# Changing a minibinder against the late promoter transcription accessory protein

An arginine projects from a helix of the late promoter transcription accessory protein, in a site otherwise rich in glutamates and nonpolar side chains. This protein is the target of an 80-residue helical minibinder. Every structure and every verdict on binding below comes from computation, not from experiment.

Target sequence: MSDGQIAQVLTPDSFSEMVLMRAQTTKESLLETMASVCEEYDIEESKIRKMITPPLLSRLTAECADARLLKGELKSKKIL

Starting binder: PLRFIIRIFRIMREIAEELMEIRGDRPMSISDKEEIKRVANRYRDNPLVREHLEDLLRAKTYRELYDALKKAIAELEALN

Predicted starting complex, target first:
């Protein structure tokens, strides 16, 4: 599965790692990098929410402080 | 190409929808605004998307972002 070409299937972990690694080596944003990987591996955008791991989400939504605030708000909503 | 930009907007819409459901009408994080700015700067010279990018930059909440993205995607897809 991971030994093939562009047709290989990505897991949430490998997708997130590839996006983060590519974004570090390019000037492109994380969003542009995600779009490029999705196009390369034929991933539907509707499935992206399942492919995003906590480390990638933290980079997309906030530096560490903002990610902490998002988690607190999520728990508050579930309690209410 | 519009197709890649539309893919970026679809990914942004999915993330905005998730965050809107979690956070409601709260303000966007600084990191999310900076990511939108990076996308806007990258494509600001494309006349087909320029007005849509300005709408994204004006959004203050995840709901406003989601609404702007939904409109942008619908209008850009109609150009196909």
């Amino acid at each position: 599965m991971s030994d093939g070409q562009i047709a290989q299937v990505l897991t949430p972990d490998s997708f997130s790692e590839m996006v983060l690694m590519r974004a570090q080596t390019t000037k492109e944003s994380l969003l542009e990098t995600m779009a490029s990987v999705c196009e390369e591996y034929d991933i539907e955008e509707s499935k992206i929410r399942k492919m995003i791991t906590p480390p990638l989400l933290s980079r997309l939504t906030a530096e560490c402080a903002d990610a902490r605030l998002l988690k607190g708000e999520l728990k508050s909503k579930k309690i209410l | 190409p519009l197709r890649f930009i539309i893919r970026i907007f679809r990914i942004m819409r999915e993330i905005a929808e998730e965050l809107m459901e979690i956070r409601g009408d709260r303000p966007m994080s600084i990191s999310d605004k900076e990511e939108i700015k990076r996308v806007a700067n990258r494509y600001r010279d494309n006349p087909l998307v320029r007005e849509h990018l300005e709408d994204l930059l004006r959004a203050k909440t995840y709901r406003e972002l989601y609404d702007a993205l939904k409109k942008a995607i619908a209008e850009l897809e109609a150009l196909n």

At the start, the binder's first helix sets E17, E18 and E21 against that arginine, target R49, and lays nonpolar side chains over target L31, M34 and A35. Its second helix reaches the target around L31 and around T61. Each variant is built on the reference, the best design so far, and compared with it. All changes are in the binder.

## D32S

What happens when serine replaces this aspartate in the second helix?

Predicted affinity rises sharply. Binder D32 only rests against target T61, whereas S32 hydrogen-bonds to the backbone of target L60, including a bond between the two backbones. Binder S29 and S31 also gain bonds to the target backbone, at L60 and A62 respectively. A small, neutral side chain probably suits these carbonyl groups better than a negative one. This variant becomes the reference.

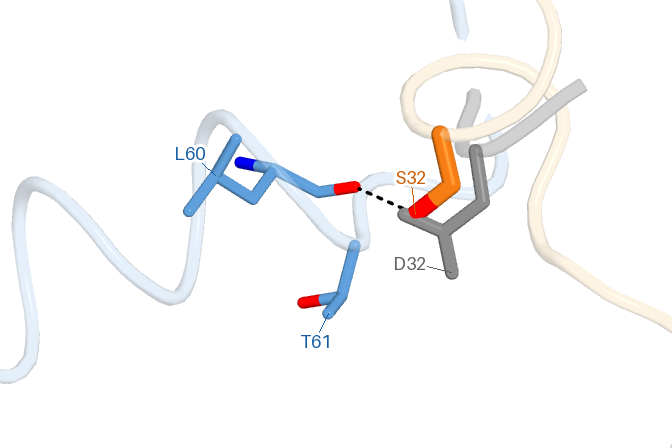
D32S beside target L60 and T61, with the old side chain gray, the new one orange and target residues blue. Only one of the repeated predictions is pictured each time, with dashes for its possible hydrogen bonds; some don't hold up in repeat predictions, and the text doesn't count them.

## E14N, S29G, S31V and E35F

How does the binder respond when four polar interface residues change together?

It is a far poorer predicted binder, and the reference stays. No reliable pose emerges, so the new contacts are unknown. In the reference, binder E14 lies against target I48 and R49, while binder S29, S31 and E35 all bond to the target backbone. Disturbing several anchors at once may explain the loss.

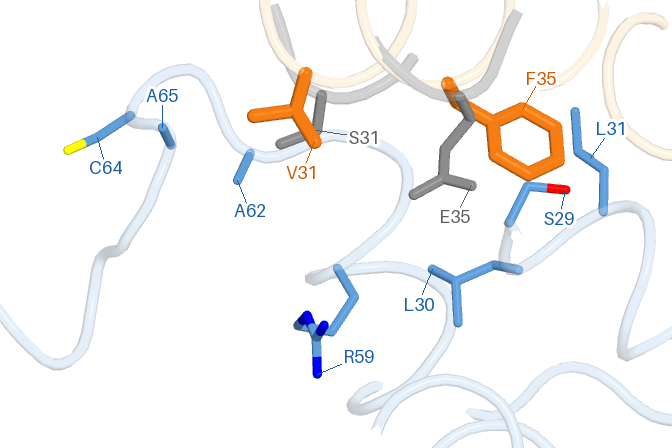
S31V and E35F laid onto the reference pose, near target S29, L30, L31, R59 and A62.

## F4D, E17D and S29F

What follows from two new aspartates and a phenylalanine in the loop?

Predicted affinity is about level, so the reference stands. Binder D4 gives up packing on target A35 and S36 and sits near the like charge of E39. Binder D17 keeps the salt bridge to target R49. Binder F29 loses its bond to target L60 but lies along T61, A62 and E63. Binder S32 also loses a backbone bond while S31 gains others, so the effects may cancel.

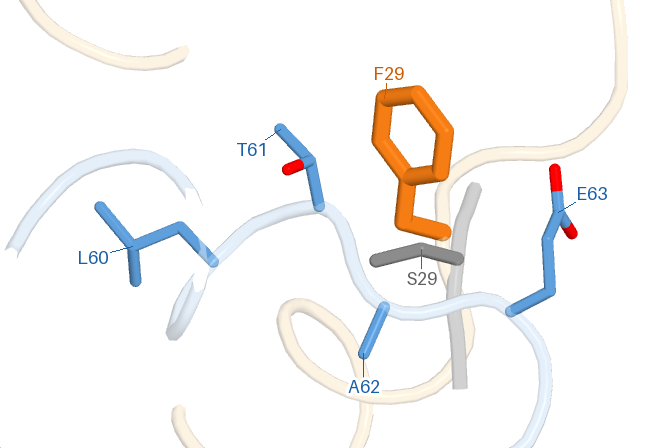
S29F beside target L60, T61, A62 and E63.

## I11L, S31V and E35F

How do S31V and E35F fare alongside a leucine in the first helix?

The variant comes out far behind in the prediction and is dropped. The pose shifts, although binder L11 still covers target M34 and A35. Binder V31 and F35 make only packing contacts, where their predecessors bond to the backbone at target R59, A62 and L30. Those lost bonds are a plausible cause, but no single change is isolated.

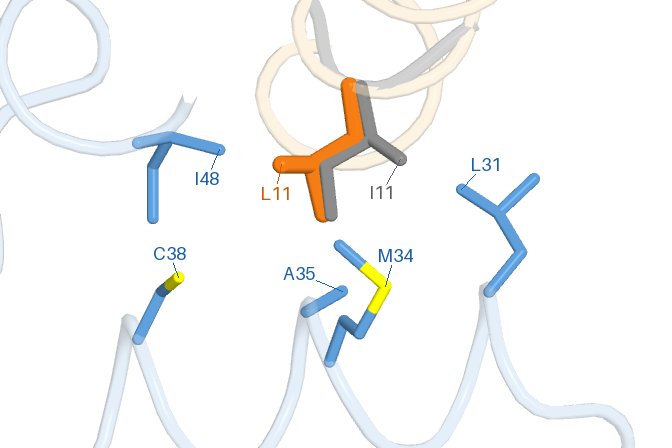
I11L near target L31, M34, A35 and I48, with the old binder laid onto the new pose.

## S31V and S32D

What if valine at position 31 accompanies a return to aspartate at 32?

Predicted affinity falls, and both serines stay. Binder V31 touches target A62 without hydrogen-bonding, and binder D32 only grazes target L60 and T61. Binder S29 loses its bond to target L60 too. This supports the idea that backbone bonding here matters.

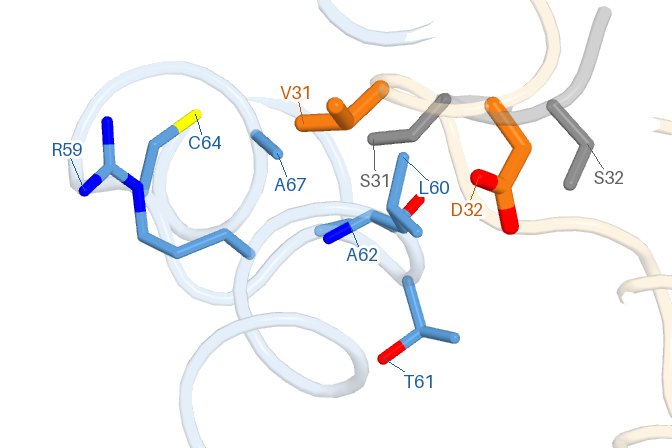
S31V and S32D near target R59, L60, T61 and A62.

## E14K, R38H, V39I and Y43I

How does a charge reversal combine with three changes in the second helix?

The result is expected to be a weaker binder and is set aside. Unlike binder E14, K14 scarcely reaches target I48 and R49, perhaps because the arginine repels it. Binder H38 and I39 add contact with target E28 and S29 respectively, but binder I43 loses the tyrosine's hydrogen bond to target E32. Either loss could contribute.

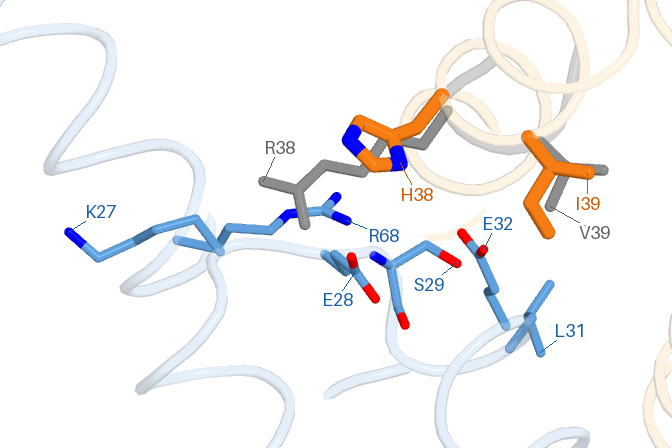
R38H and V39I near target E28, S29, L31 and E32.

## F4K, I11E and R23K

What happens when two nonpolar residues become charged and an arginine becomes lysine?

Predicted affinity is far lower, leaving the reference in place. The variant cannot be placed on the target with confidence. In the reference, binder F4 covers target A35, S36 and E39, and binder R23 pairs with target E63. Binder I11 nestles among target M34, A35, C38 and E45. A glutamate in that largely nonpolar spot, beside another acid, is the likeliest culprit, though it is not tested alone.

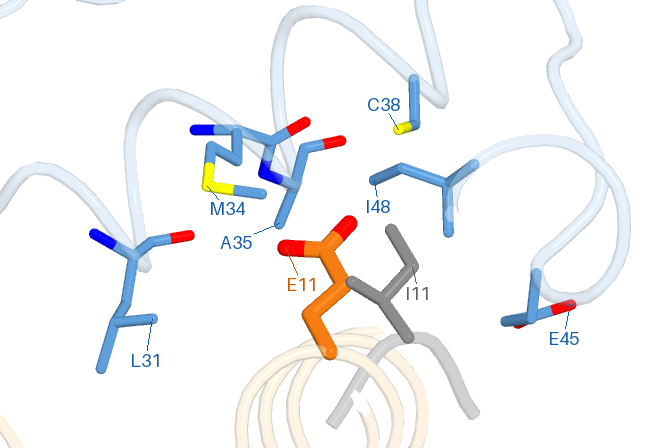
I11E with target M34, A35, C38 and E45.

## I8L and E34R

What comes of exchanging isoleucine for its isomer and reversing a charge in the second helix?

This is a better predicted binder, and it becomes the reference. Binder I8 leans on target E32, whereas L8 reaches target L31 and A35, more natural partners for a hydrocarbon side chain. Binder I22 also gains contact with target L57. Binder position 34 has no lasting target contact either way, so leucine offers the more direct explanation, although a charge effect remains possible.

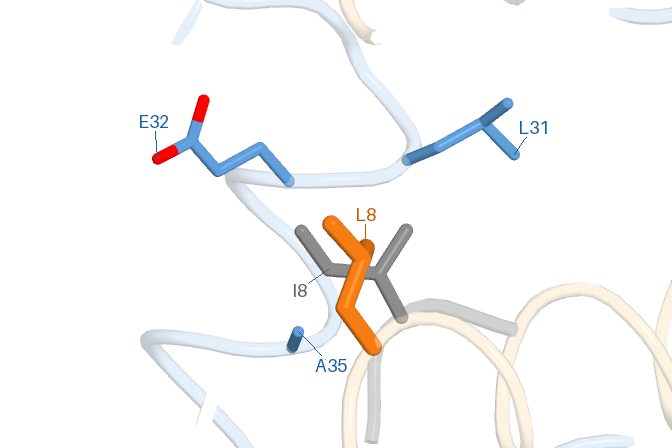
I8L beside target L31, E32 and A35.

## E17L, S31G, R38I and V49A

How does the design fare when two charges go and two other side chains shrink?

Predicted affinity is higher, and all four changes carry forward. Binder L17 still touches target R49, without the salt bridge, and binder I38 still touches target S29. Binder A49 makes no steady contact. Binder G31 keeps its backbone bond to target A62, binder I30 adds another, and binder E35 gains bonds to target S29. Glycine may let the backbones fit more closely, but the credit cannot be divided.

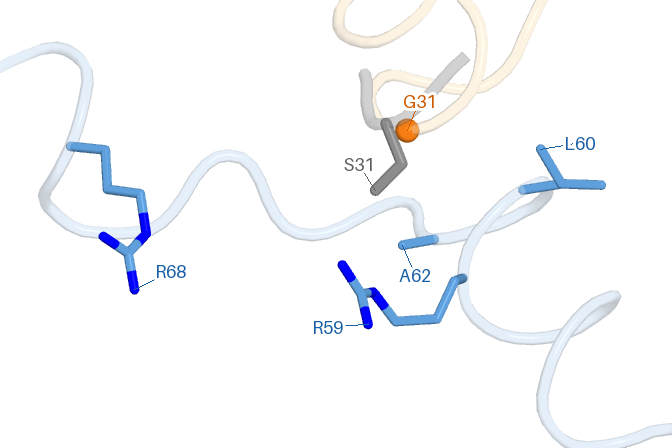
S31G near target R59, L60, A62 and R68.

## S29G, S32D, I38T and K70E

What results from replacing two serines along with residues 38 and 70?

Predicted affinity falls steeply, and none of the changes is kept. Binder G29 and D32 lack the serines' bonds to target L60, and binder I30 loses its bond to target A62. Binder T38 still meets target S29, and binder position 70 has no stable contact. The broken backbone bonding again seems the best explanation.

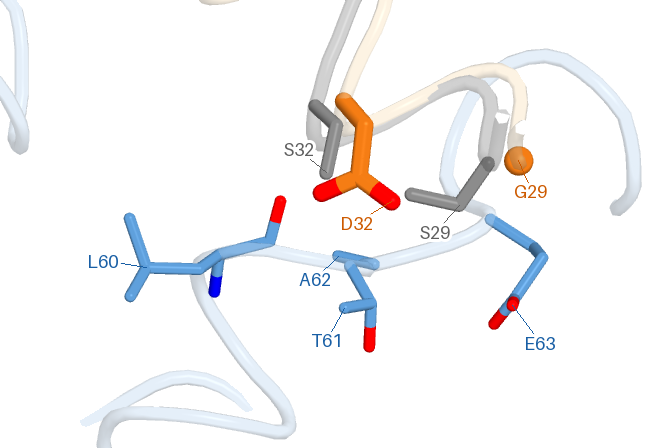
S29G and S32D beside target L60, T61, A62 and E63.

## I36V and D55E

What do two conservative changes do?

Predicted affinity barely moves, and the reference is retained. Binder position 36 only brushes target L31 with either side chain, and binder position 55 makes no regular contact, so there is probably little to gain or lose.

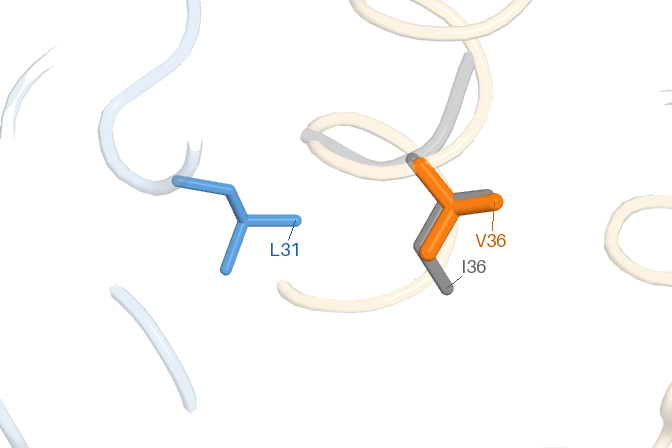
I36V beside target L31.

## I30E and E51P

What is the effect of glutamate at the start of the second helix and proline in the third?

The variant comes out roughly even in the prediction and is not adopted. Binder E30 stops touching target C64 but keeps the bond to target A62, which uses only main-chain atoms. Binder position 51 has no steady target contact before or after.

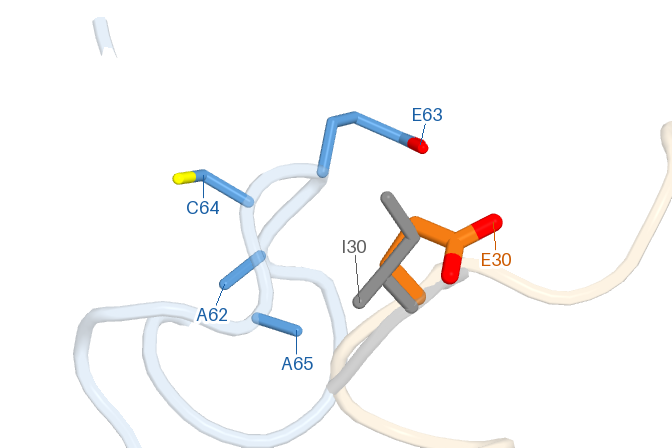
I30E near target A62, E63, C64 and A65.

## L17Y and R23K

How do a tyrosine and a lysine fare in the first helix?

They give a poorer predicted binder, so the reference holds. Binder Y17 meets target R49 as leucine does, but binder E18 and E21 lose their salt bridges to it while E14 gains one. Binder K23 still touches target T61 yet lacks the arginine's bridge to target E63, and binder S29 loses its bond to target L60. Either change could be responsible.

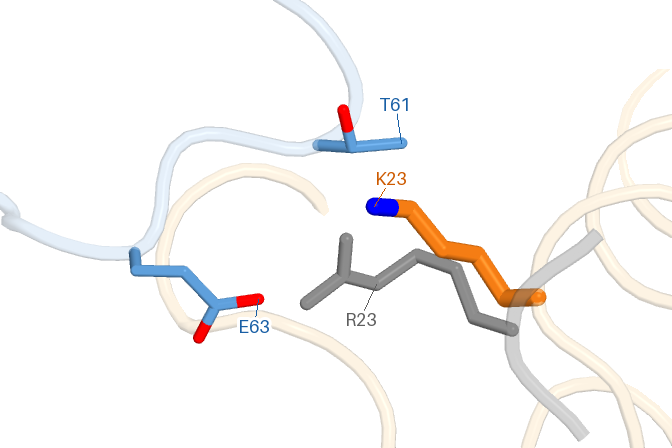
R23K beside target T61 and E63.

## L17D and L19Y

What if position 17 becomes acidic again and position 19 aromatic?

The variant is expected to be a much weaker binder and is discarded. Binder D17 restores a salt bridge to target R49. Binder Y19 presses on target T61, where L19 only skims target L57, L60 and T61, and packing shifts around binder L8 and I11. Since D17 is tolerated in an earlier combination, tyrosine's bulk is the stronger suspect, though the contacts do not explain so large a loss.

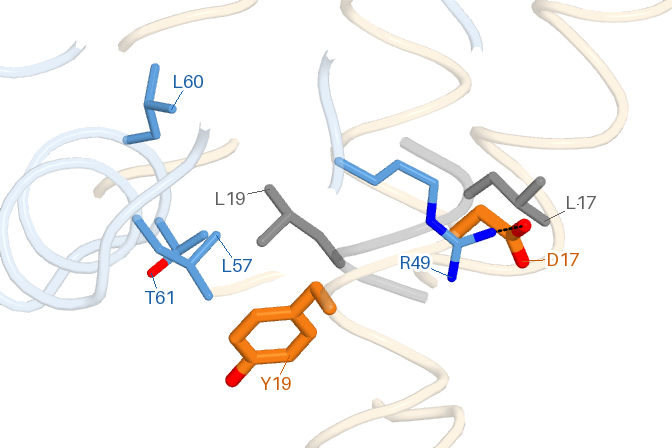
L19Y and L17D with target R49, L57, L60 and T61.

## I15V, I30E and K70T

What happens when I30E is paired with a smaller residue 15 and threonine at 70?

This variant comes out ahead in the prediction and becomes the reference. Binder V15 touches target L31 as well as M34, and binder I11 gains contact with target M34. Binder E30 adds a backbone hydrogen bond to target E63, while binder T70 has no steady contact. Because I30E brings no gain alongside E51P, a snugger first helix is a reasonable but unproven explanation.

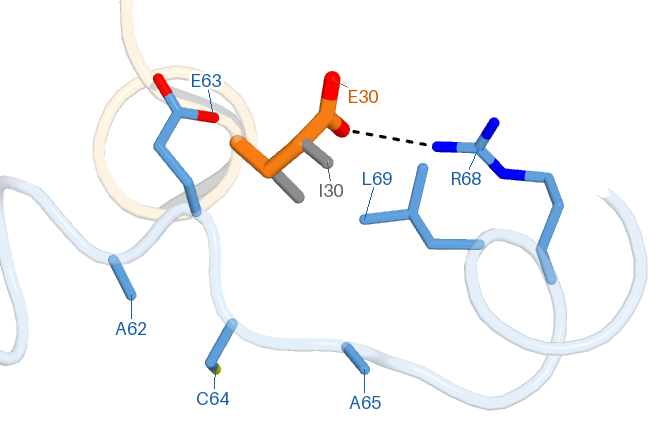
I30E near target A62, E63, C64 and R68.

## E21D

Does the length of this acidic side chain matter?

Predicted affinity is essentially unchanged, and E21 stays. Either acid forms the salt bridge to target R49, which suggests that this pairing tolerates a shorter reach.

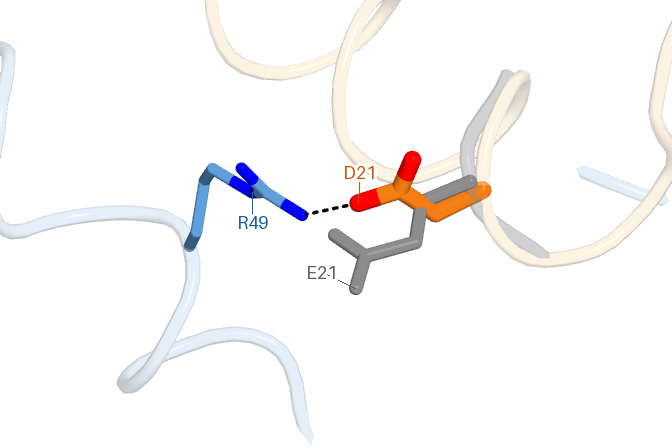
E21D beside target R49.

## R42H

What happens when histidine replaces this arginine in the second helix?

The prediction is close to a tie, and R42 is kept. Binder R42 forms salt bridges with target E28 and E32, whereas H42 touches both and hydrogen-bonds to E32. Binder E35 loses its bonds to target S29, but binder R3 gains a bridge to target E39, which may help compensate.

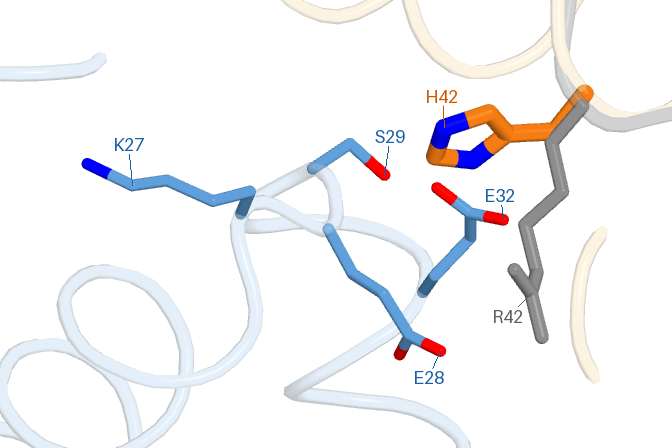
R42H near target K27, E28, S29 and E32.

## What this target wants from a binder

The best design overall carries I8L, I15V, E17L, I30E, S31G, D32S, E34R, R38I, V49A and K70T, and its predicted affinity is far higher than the starting binder's.

Final binder: PLRFIIRLFRIMREVALELMEIRGDRPMSEGSKREIKIVANRYRDNPLAREHLEDLLRAKTYRELYDALTKAIAELEALN

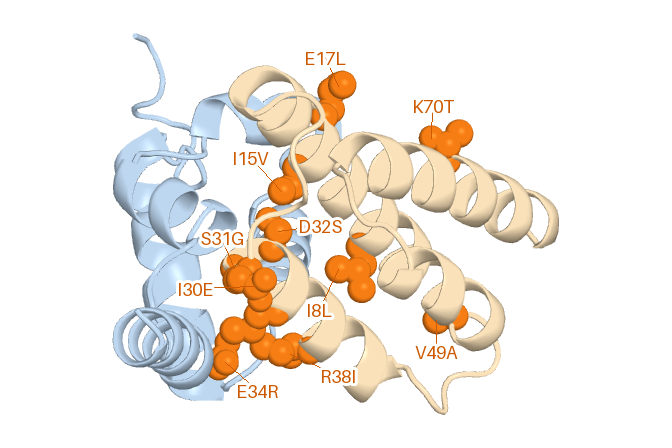
The final complex, with the target pale blue, the binder pale orange and side chains that differ from the start as orange spheres.

The predictions favor small, neutral residues where the binder meets the backbone of target L60 to A62. Serine at binder position 32 has the clearest support, accompanied by serine at 29 and glycine or serine at 31. They also favor a nonpolar face over target L31, M34 and A35, supplied by binder L8, I11, M12, V15 and V39.

Around that face, the favored design uses polar partners. Binder E35 bonds to target S29 and the backbone of L30, and binder Y43 to target E32. Binder R7 pairs with target E45, and acids at binder positions 18 and 21 with target R49. The binder tolerates aspartate at 21 and histidine at 42, and needs no charge at 17.

The predictions disfavor aspartate at binder position 32. Valine at 31, phenylalanine at 35, glycine at 29, glutamate at 11, lysine at 14 or 23, and tyrosine at 17 or 19 appear only in poorer predicted binders. Each is tried only alongside other changes, so the case for avoiding them is less certain.